A surface crowded with charge is awkward to bind, because each charged group that is covered gives up water and needs a partner in return. This site on a VapC family toxin from Thermoprotei, part of a type II toxin-antitoxin system, mixes several glutamates with an exposed arginine and nonpolar side chains, mostly on helices.

The target sequence is: MRRSSRMKVFVDANLLIYLNVPMPEEQARLVESFWGDLLREYDLFTNLLVLEEVVYVSRRKYGVQREETLEFIDRAILPHVELLPMGAELYPLFKL

The starting binder is an antibody Fv: VH: EVQLVESGGGLVQPGGSLRLSCAASGFTIRRKVLSWVRQAPGKGLEWVSLIILYVLITYADSVKGRFIISRDNSKNTLYLQMNSLRAEDTAVYYCAREGYRLPFYVWGQGTTVTVSS VL: DIQLTQSPSFLSASVGDRVTITCRASQGISNYLAWYQQKPGKAPKLLIYGTSSLQSGVPSRFSGSGSGTEFKLTISSLQPEDFATYYCQQRDKDNIYTFGQGTRLEIK

Predicted starting complex, target first:
């Protein structure tokens, strides 16, 4: 079984926001195609702070309500992106 | 009013192809979770395929490799391209929409596909 | 793959009866369990979602319960309009859906 050679990529909020919010059709197709390429080529990771920013910015800047964004996260993001722990417990390891 | 209307069903020979359409009105389909569900005569419901965005697609094993779900946001329409059709694909085909924590809460009235020699 | 098996497959009951339909999963599933009603010649209608939550417009005589591998739909006082076929349905984390085989309810 060979699949561990894929590079790891951390997904930030900007891309996820553009997938989630209204956009001109041409731009929507480009963003969604790029997402598809990432899913095929990389192991994707994100964290709860990124997801919180997606919820906040989608609502405040683009008028997408929290429940709509949570549906998107649950159905389009989390099945394909690993959620990293918010590990304050990892900080002591850096000090040694 | 939120509606889904299927079309494109008909009679087709085994090995043939058919394209179904599902026109949405009262909402825009981008980011919505949309599915095809079918029901053979006198039988139960069978989920066929799901699409989110243009690229997040899942198929039931029974149709994988033969059916292609797609959509066109500019026409607010969902499609199902059915290839290499078999007698067991004979069914009423519904399109359906989900919402947050709501499974299939909006359905079309269905379109009938008959695969027969 | 998760399989859902409903029991009974067919049920005949009188108006006013309490009716229970059971849905059993081949392995433990989350609370993403739904129930649908389908009348002849019509599209299915969502009744219950999240195991026990009533969809808008569904009469309170319908209720859902269960966890793990066993789930139930109950009609507390059967009405003539409840003649239909009932399906349970689940969705897994990979967006694969399964329906039960259905339970046909006839009113005597």
């Amino acid at each position: 079984m060979r699949r561990s050679s894929r590079m790891k990529v951390f997904v930030d909020a900007n891309l996820l926001i553009y997938l989630n919010v209204p956009m001109p059709e041409e731009q929507a197709r480009l963003v969604e195609s790029f997402w598809g390429d990432l899913l095929r080529e990389y192991d994707l990771f994100t964290n709860l702070l990124v997801l919180e920013e997606v919820v906040y910015v989608s609502r405040r800047k683009y008028g997408v309500q929290r429940e709509e964004t949570l549906e998107f996260i649950d159905r389009a993001i989390l099945p394909h992106v690993e959620l990293l722990p918010m590990g304050a417990e990892l900080y002591p390891l850096f000090k040694l | 009013e939120v509606q889904l209307v299927e079309s494109g069903g008909g009679l087709v020979q085994p090995g043939g192809s058919l394209r179904l359409s599902c026109a949405a009105s009262g909402f825009t389909i981008r980011r919505k979770v949309l599915s095809w569900v079918r029901q053979a005569p006198g039988k139960g419901l069978e989920w066929v395929s799901l699409i989110i965005l243009y690229v997040l697609i899942t198929y039931a094993d029974s149709v994988k490799g033969r059916f292609i779900i797609s959509r066109d946001n500019s026409k607010n329409t969902l499609y199902l391209q059915m290839n290499s059709l078999r007698a067991e694909d004979t069914a009423v085909y519904y399109c359906a929409r989900e919402g947050y924590r709501l499974p299939f809460y909006v359905w079309g009235q269905g379109t009938t596909v008959t695969v027969s020699s | 793959d998760i399989q859902l098996t409903q029991s009974p497959s067919f049920l005949s009951a009188s108006v006013g009866d309490r009716v229970t339909i059971t849905c059993r999963a081949s392995q433990g599933i989350s609370n993403y369990l739904a129930w649908y009603q389908q009348k002849p010649g019509k599209a299915p209608k969502l009744l219950i979602y999240g195991t026990s939550s009533l969809q808008s417009g569904v009469p309170s005589r319908f209720s859902g319960s269960g966890s793990g591998t066993e789930f139930k739909l109950t009609i507390s006082s059967l009405q003539p309009e409840d003649f239909a076929t009932y399906y349970c349905q689940q969705r897994d984390k990979d967006n694969i859906y399964t329906f039960g085989q259905g339970t046909r309810l006839e009113i005597k």

HC and LC denote the binder's heavy and light chains, each numbered sequentially; residues without either label belong to the target. All structures and binding outcomes here come from computation, and none has been measured.

At the outset, HC Arg30 and HC Arg31 reach the loop around Asn20 and form salt bridges with Glu32 and Glu68, respectively. CDR-H2 lies against Glu32, Phe72 and Ala76, while both chains converge on Arg75.

The first design makes the replacements HC Y54D/E98D, and predicted affinity is higher. In CDR-H2, HC Tyr54 hydrogen-bonds to Glu25 and Arg29; the aspartate gives up those bonds and brings a like charge near Glu32. In CDR-H3, the shorter HC Asp98 keeps the salt bridge to Arg75. The gain may arise indirectly, since HC Arg31 now rests against Glu68 and Phe72, and HC Lys32 pairs with Glu68. This becomes the working design.

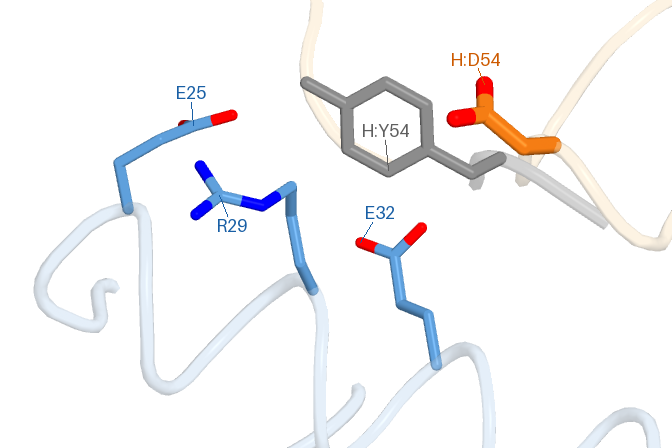
HC Y54D near Glu25, Arg29 and Glu32, with the old side chain gray, the new one orange and target residues blue. In every panel, a dashed line is a polar contact in that particular model; the description keeps to bonds found in a majority of the models.

With HC V55P/F104M added, predicted binding is improved. HC Val55 touches Gly36, whereas the proline covers both Gly36 and Glu32, and neighboring HC Leu53 gains Leu19, although HC Ile52 leaves Phe72. Proline restricts the backbone and may hold CDR-H2 in a useful shape. Neither residue at HC 104 makes lasting target contact, so its share is unknown. Both replacements are kept.

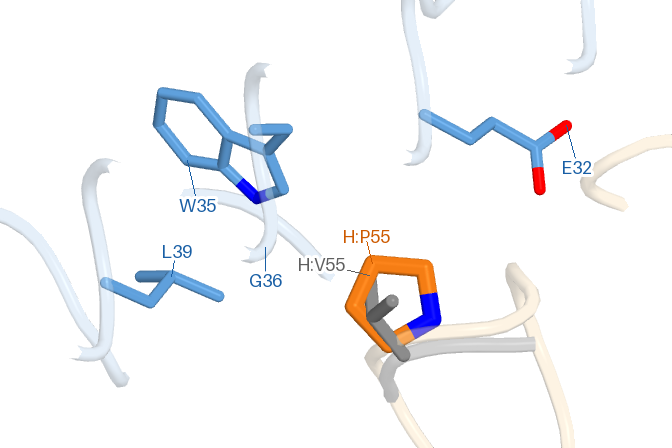
HC V55P beside Glu32, Trp35, Gly36 and Leu39.

HC R30S with LC Y97F is expected to be a much weaker binder. Serine preserves neither the arginine's salt bridge to Glu32 nor its hydrogen bonds to the backbone of Tyr18, Leu19 and Val21. LC Phe97 lacks the hydroxyl that bonded to Arg75, and HC Arg31 also loses contacts. Any of these losses could contribute, and the working design stands.

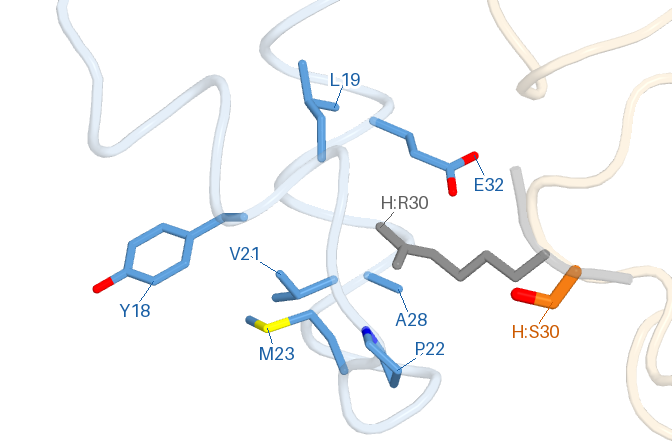
HC R30S with Tyr18, Leu19, Val21 and Glu32.

For HC L50R/L53Y, predicted affinity is far lower, and no reliable pose emerges. In the working design, HC Leu50 grazes Arg75, so an arginine there might be repelled. HC Leu53 fits among Leu19, Glu32 and Phe72, where tyrosine may be too bulky.

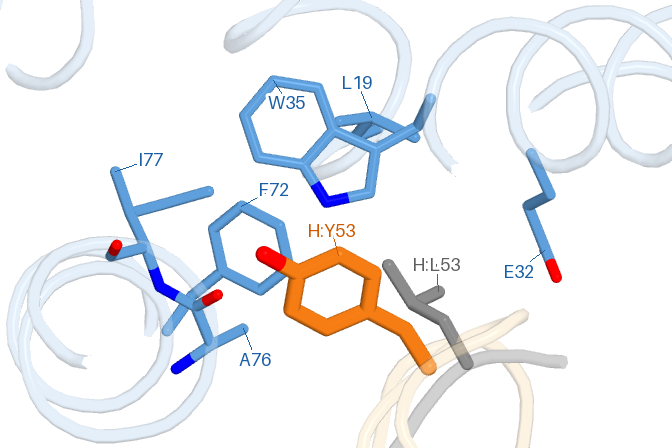
HC L53Y, overlaid on the earlier pose, among Leu19, Glu32, Trp35 and Phe72.

HC L53N/D54S/Y100F is much less likely to bind, by the model, and its placement is uncertain. Asparagine offers a polar amide to the largely nonpolar surroundings of HC Leu53, a plausible cost. Serine removes the charge near Glu32, and phenylalanine keeps the ring that lay along Glu67, Leu70 and Glu71, but their effects cannot be separated.

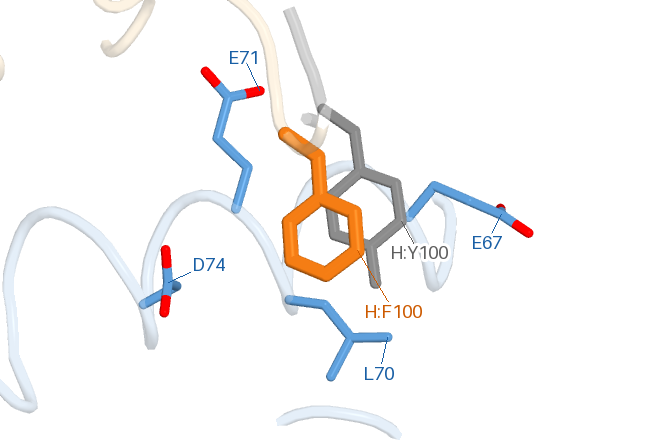
HC Y100F alongside Glu67, Leu70, Glu71 and Asp74.

Predicted binding is sharply reduced by HC R31Y/G99K, again without a dependable pose. HC Arg31 bonds to Asn20 and pairs with Glu68, and tyrosine supplies neither its charge nor its several hydrogen-bond donors. Lysine might seem suited to nearby Glu71, but there may be little room where HC Gly99 sits.

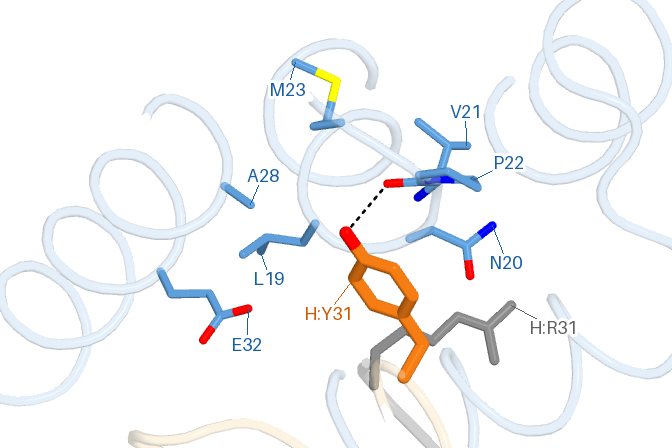
HC R31Y by Leu19, Asn20, Val21 and Pro22.

The design combining HC R31Y/L53K with LC R91Q has far lower predicted affinity and cannot be placed with confidence. Besides removing HC Arg31, it puts a charge where HC Leu53 meets Leu19 and Phe72. LC Gln91, in CDR-L3, would relieve the repulsion between LC Arg91 and Arg75, but any benefit is hidden.

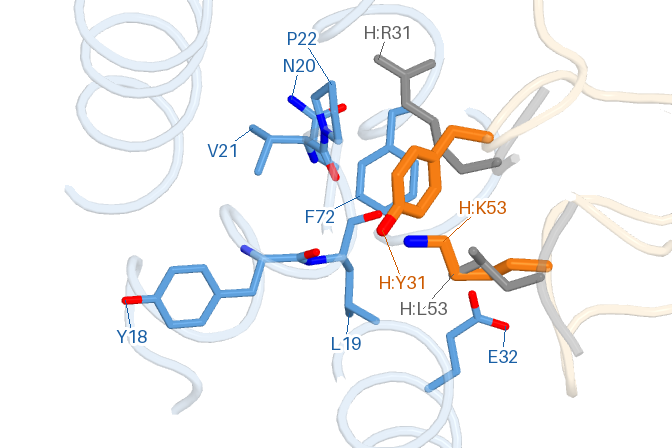
HC R31Y/L53K, superimposed on the earlier pose, with Leu19, Asn20, Glu32 and Phe72.

HC I52S/L53V yields a much weaker predicted binder with no settled pose. HC Ile52 lies against Arg75 and Ala76, next to the patch that HC Leu53 covers. Shortening both probably leaves this nonpolar surface poorly filled.

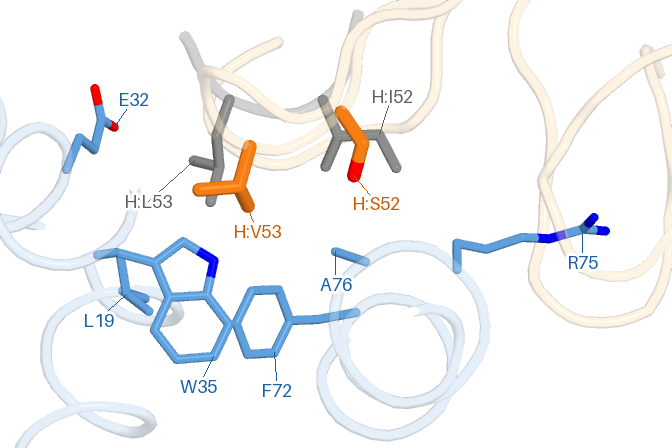
HC I52S/L53V facing Leu19, Phe72, Arg75 and Ala76.

With HC L53I/G99N, predicted binding is greatly reduced. Isoleucine keeps the contact with Glu32 but loses Leu19 and Phe72, although HC Ile52 picks up the latter. Isoleucine branches closer to the backbone than leucine does, so shape may matter as well as hydrophobicity. HC Asn99, like the glycine, only brushes Glu71, yet it could also strain its loop.

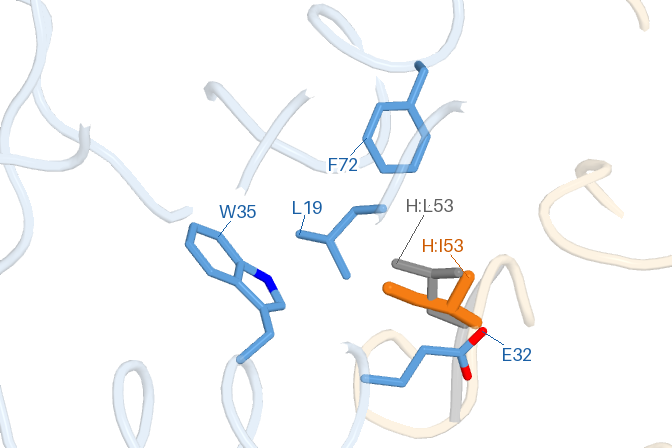
HC L53I near Leu19, Glu32, Trp35 and Phe72.

By the model, HC R30V/V33D with LC N95G is far less likely to bind, and the pose is unresolved. Valine cannot make the polar contacts of HC Arg30, and glycine lacks the amide of LC Asn95, which bonds to Arg75 and its backbone. HC Asp33 could in principle pair with Arg75, but it replaces a valine's nonpolar contact with a charge that is costly to bury.

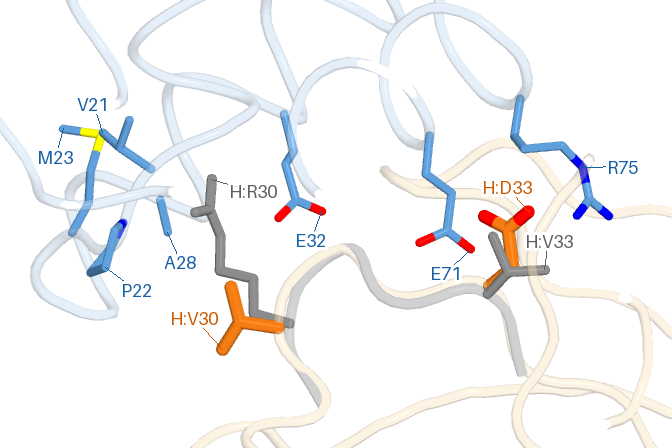
HC R30V/V33D, laid over the earlier pose, with Val21, Glu32, Glu71 and Arg75.

For HC R30P/R101G with LC L33F, predicted affinity is higher. Proline abandons all the contacts of HC Arg30, so that arginine is dispensable in this combination. HC Arg31 shifts from Glu68 toward Val21 and Pro22, gaining a hydrogen bond to the Val21 backbone. HC Arg101 had no persistent contact, whereas the glycine's backbone bonds to Glu71. LC 33 makes no stable contact before or after. Better loop geometry is a possible explanation, though no single replacement can be credited. All three enter the working design.

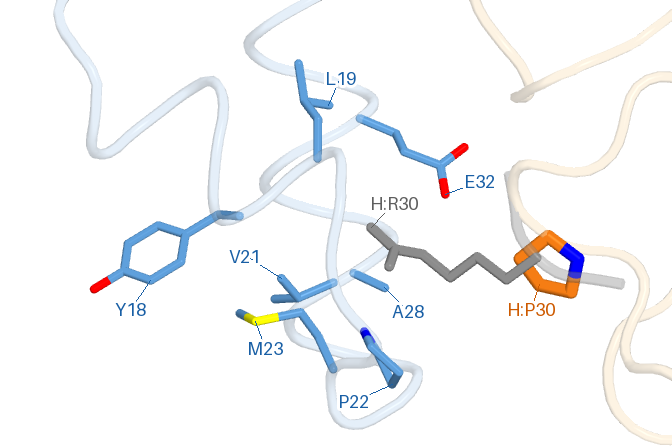
HC R30P beside Tyr18, Leu19, Val21 and Glu32.

HC D98Q with LC K93F lowers predicted affinity greatly and leaves no trustworthy pose. Neutral glutamine cannot maintain the salt bridge from HC Asp98 to Arg75. Since LC Lys93 only skims Pro79, the missing charge pair is the likelier cause, though this is an inference.

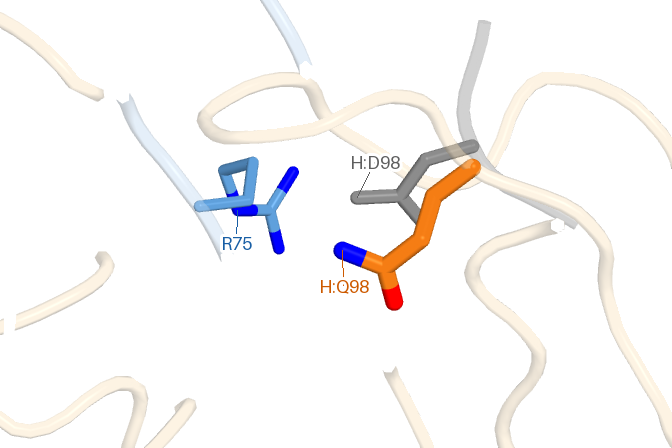
HC D98Q, overlaid on the earlier pose, next to Arg75.

After HC Y100R with LC D94N, predicted binding is essentially unchanged. The tyrosine's packing along Glu67, Glu68 and Glu71 disappears, and the backbone hydrogen bond to Glu71 passes from HC Gly101 to HC Arg100. The arginine forms no salt bridge despite these acidic neighbors, and LC 94 remains at the fringe of Pro79. The working design is retained.

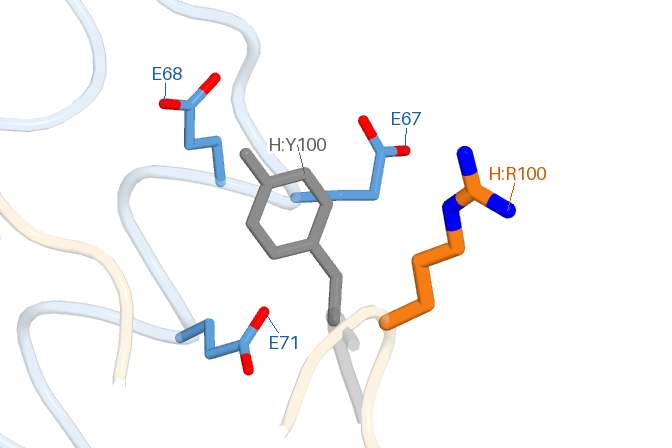
HC Y100R near Glu67, Glu68 and Glu71.

HC V33D/G99R is expected to be a far weaker binder, with its position in doubt. On paper the charges complement Arg75 and Glu71. However, aspartate removes the nonpolar contact of HC Val33 with Arg75, and arginine may crowd a place that held only glycine.

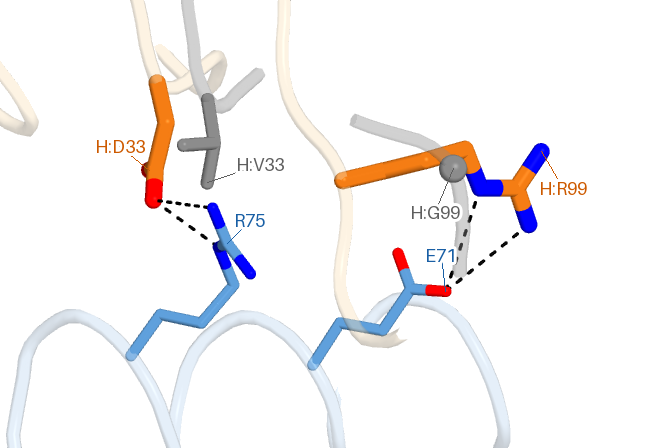
HC V33D/G99R with Glu71 and Arg75.

Predicted binding is strongly reduced with HC D54H/G101N. Histidine keeps the backbone hydrogen bond to Glu32 and removes the like charge, which looks harmless. HC Asn101, however, loses the bond to Glu71, and HC Tyr100 slips off Glu68. This suggests that CDR-H3 benefits from glycine's flexibility, although the histidine may share responsibility.

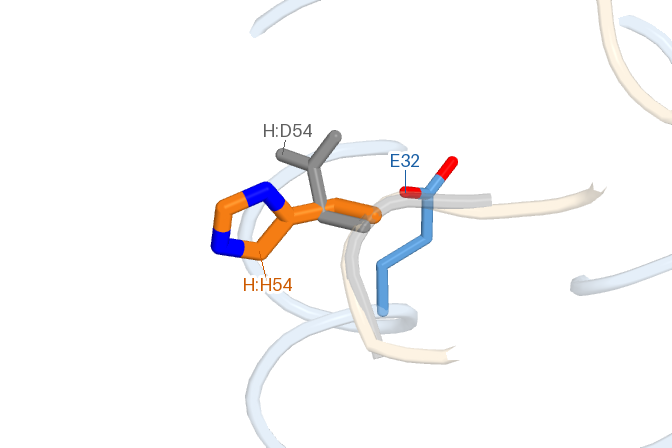
HC D54H beside Glu32.

The best design overall therefore carries HC R30P/Y54D/V55P/E98D/R101G/F104M and LC L33F. Its predicted affinity is far higher than at the start, and its interface is modelled with confidence.

Its sequence is: VH: EVQLVESGGGLVQPGGSLRLSCAASGFTIPRKVLSWVRQAPGKGLEWVSLIILDPLITYADSVKGRFIISRDNSKNTLYLQMNSLRAEDTAVYYCARDGYGLPMYVWGQGTTVTVSS VL: DIQLTQSPSFLSASVGDRVTITCRASQGISNYFAWYQQKPGKAPKLLIYGTSSLQSGVPSRFSGSGSGTEFKLTISSLQPEDFATYYCQQRDKDNIYTFGQGTRLEIK

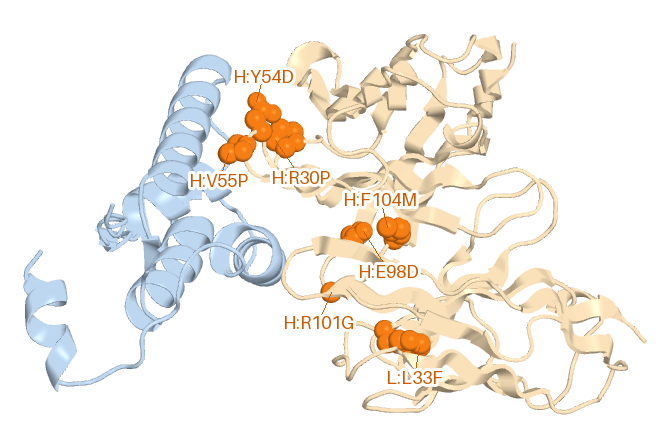
The final complex, with the target pale blue, the binder pale orange and side chains that differ from the start as orange spheres.

The predictions favor surrounding Arg75 with an acid at HC 98, a hydrogen-bonding amide at LC 95, and nonpolar side chains at HC 33 and HC 52. They favor leucine at HC 53 against Leu19 and Phe72, proline at HC 55 against Trp35 and Gly36, and arginine at HC 31 for the backbone of Asn20 and Val21. Near Glu71 they favor glycine at HC 99 and HC 101, with a backbone hydrogen bond from CDR-H3, while HC 100 accepts tyrosine or arginine. HC Leu56 against Ala76 and His80, and the framework salt bridge from HC Arg71 to Glu32, are present but untested.

Because the replacements came in groups, these preferences remain inferences. The predictions argue against reshaping or adding polarity to the nonpolar contacts of CDR-H2, enlarging the CDR-H3 glycines, neutralizing HC 98, and adding a charge merely because an opposite one lies nearby.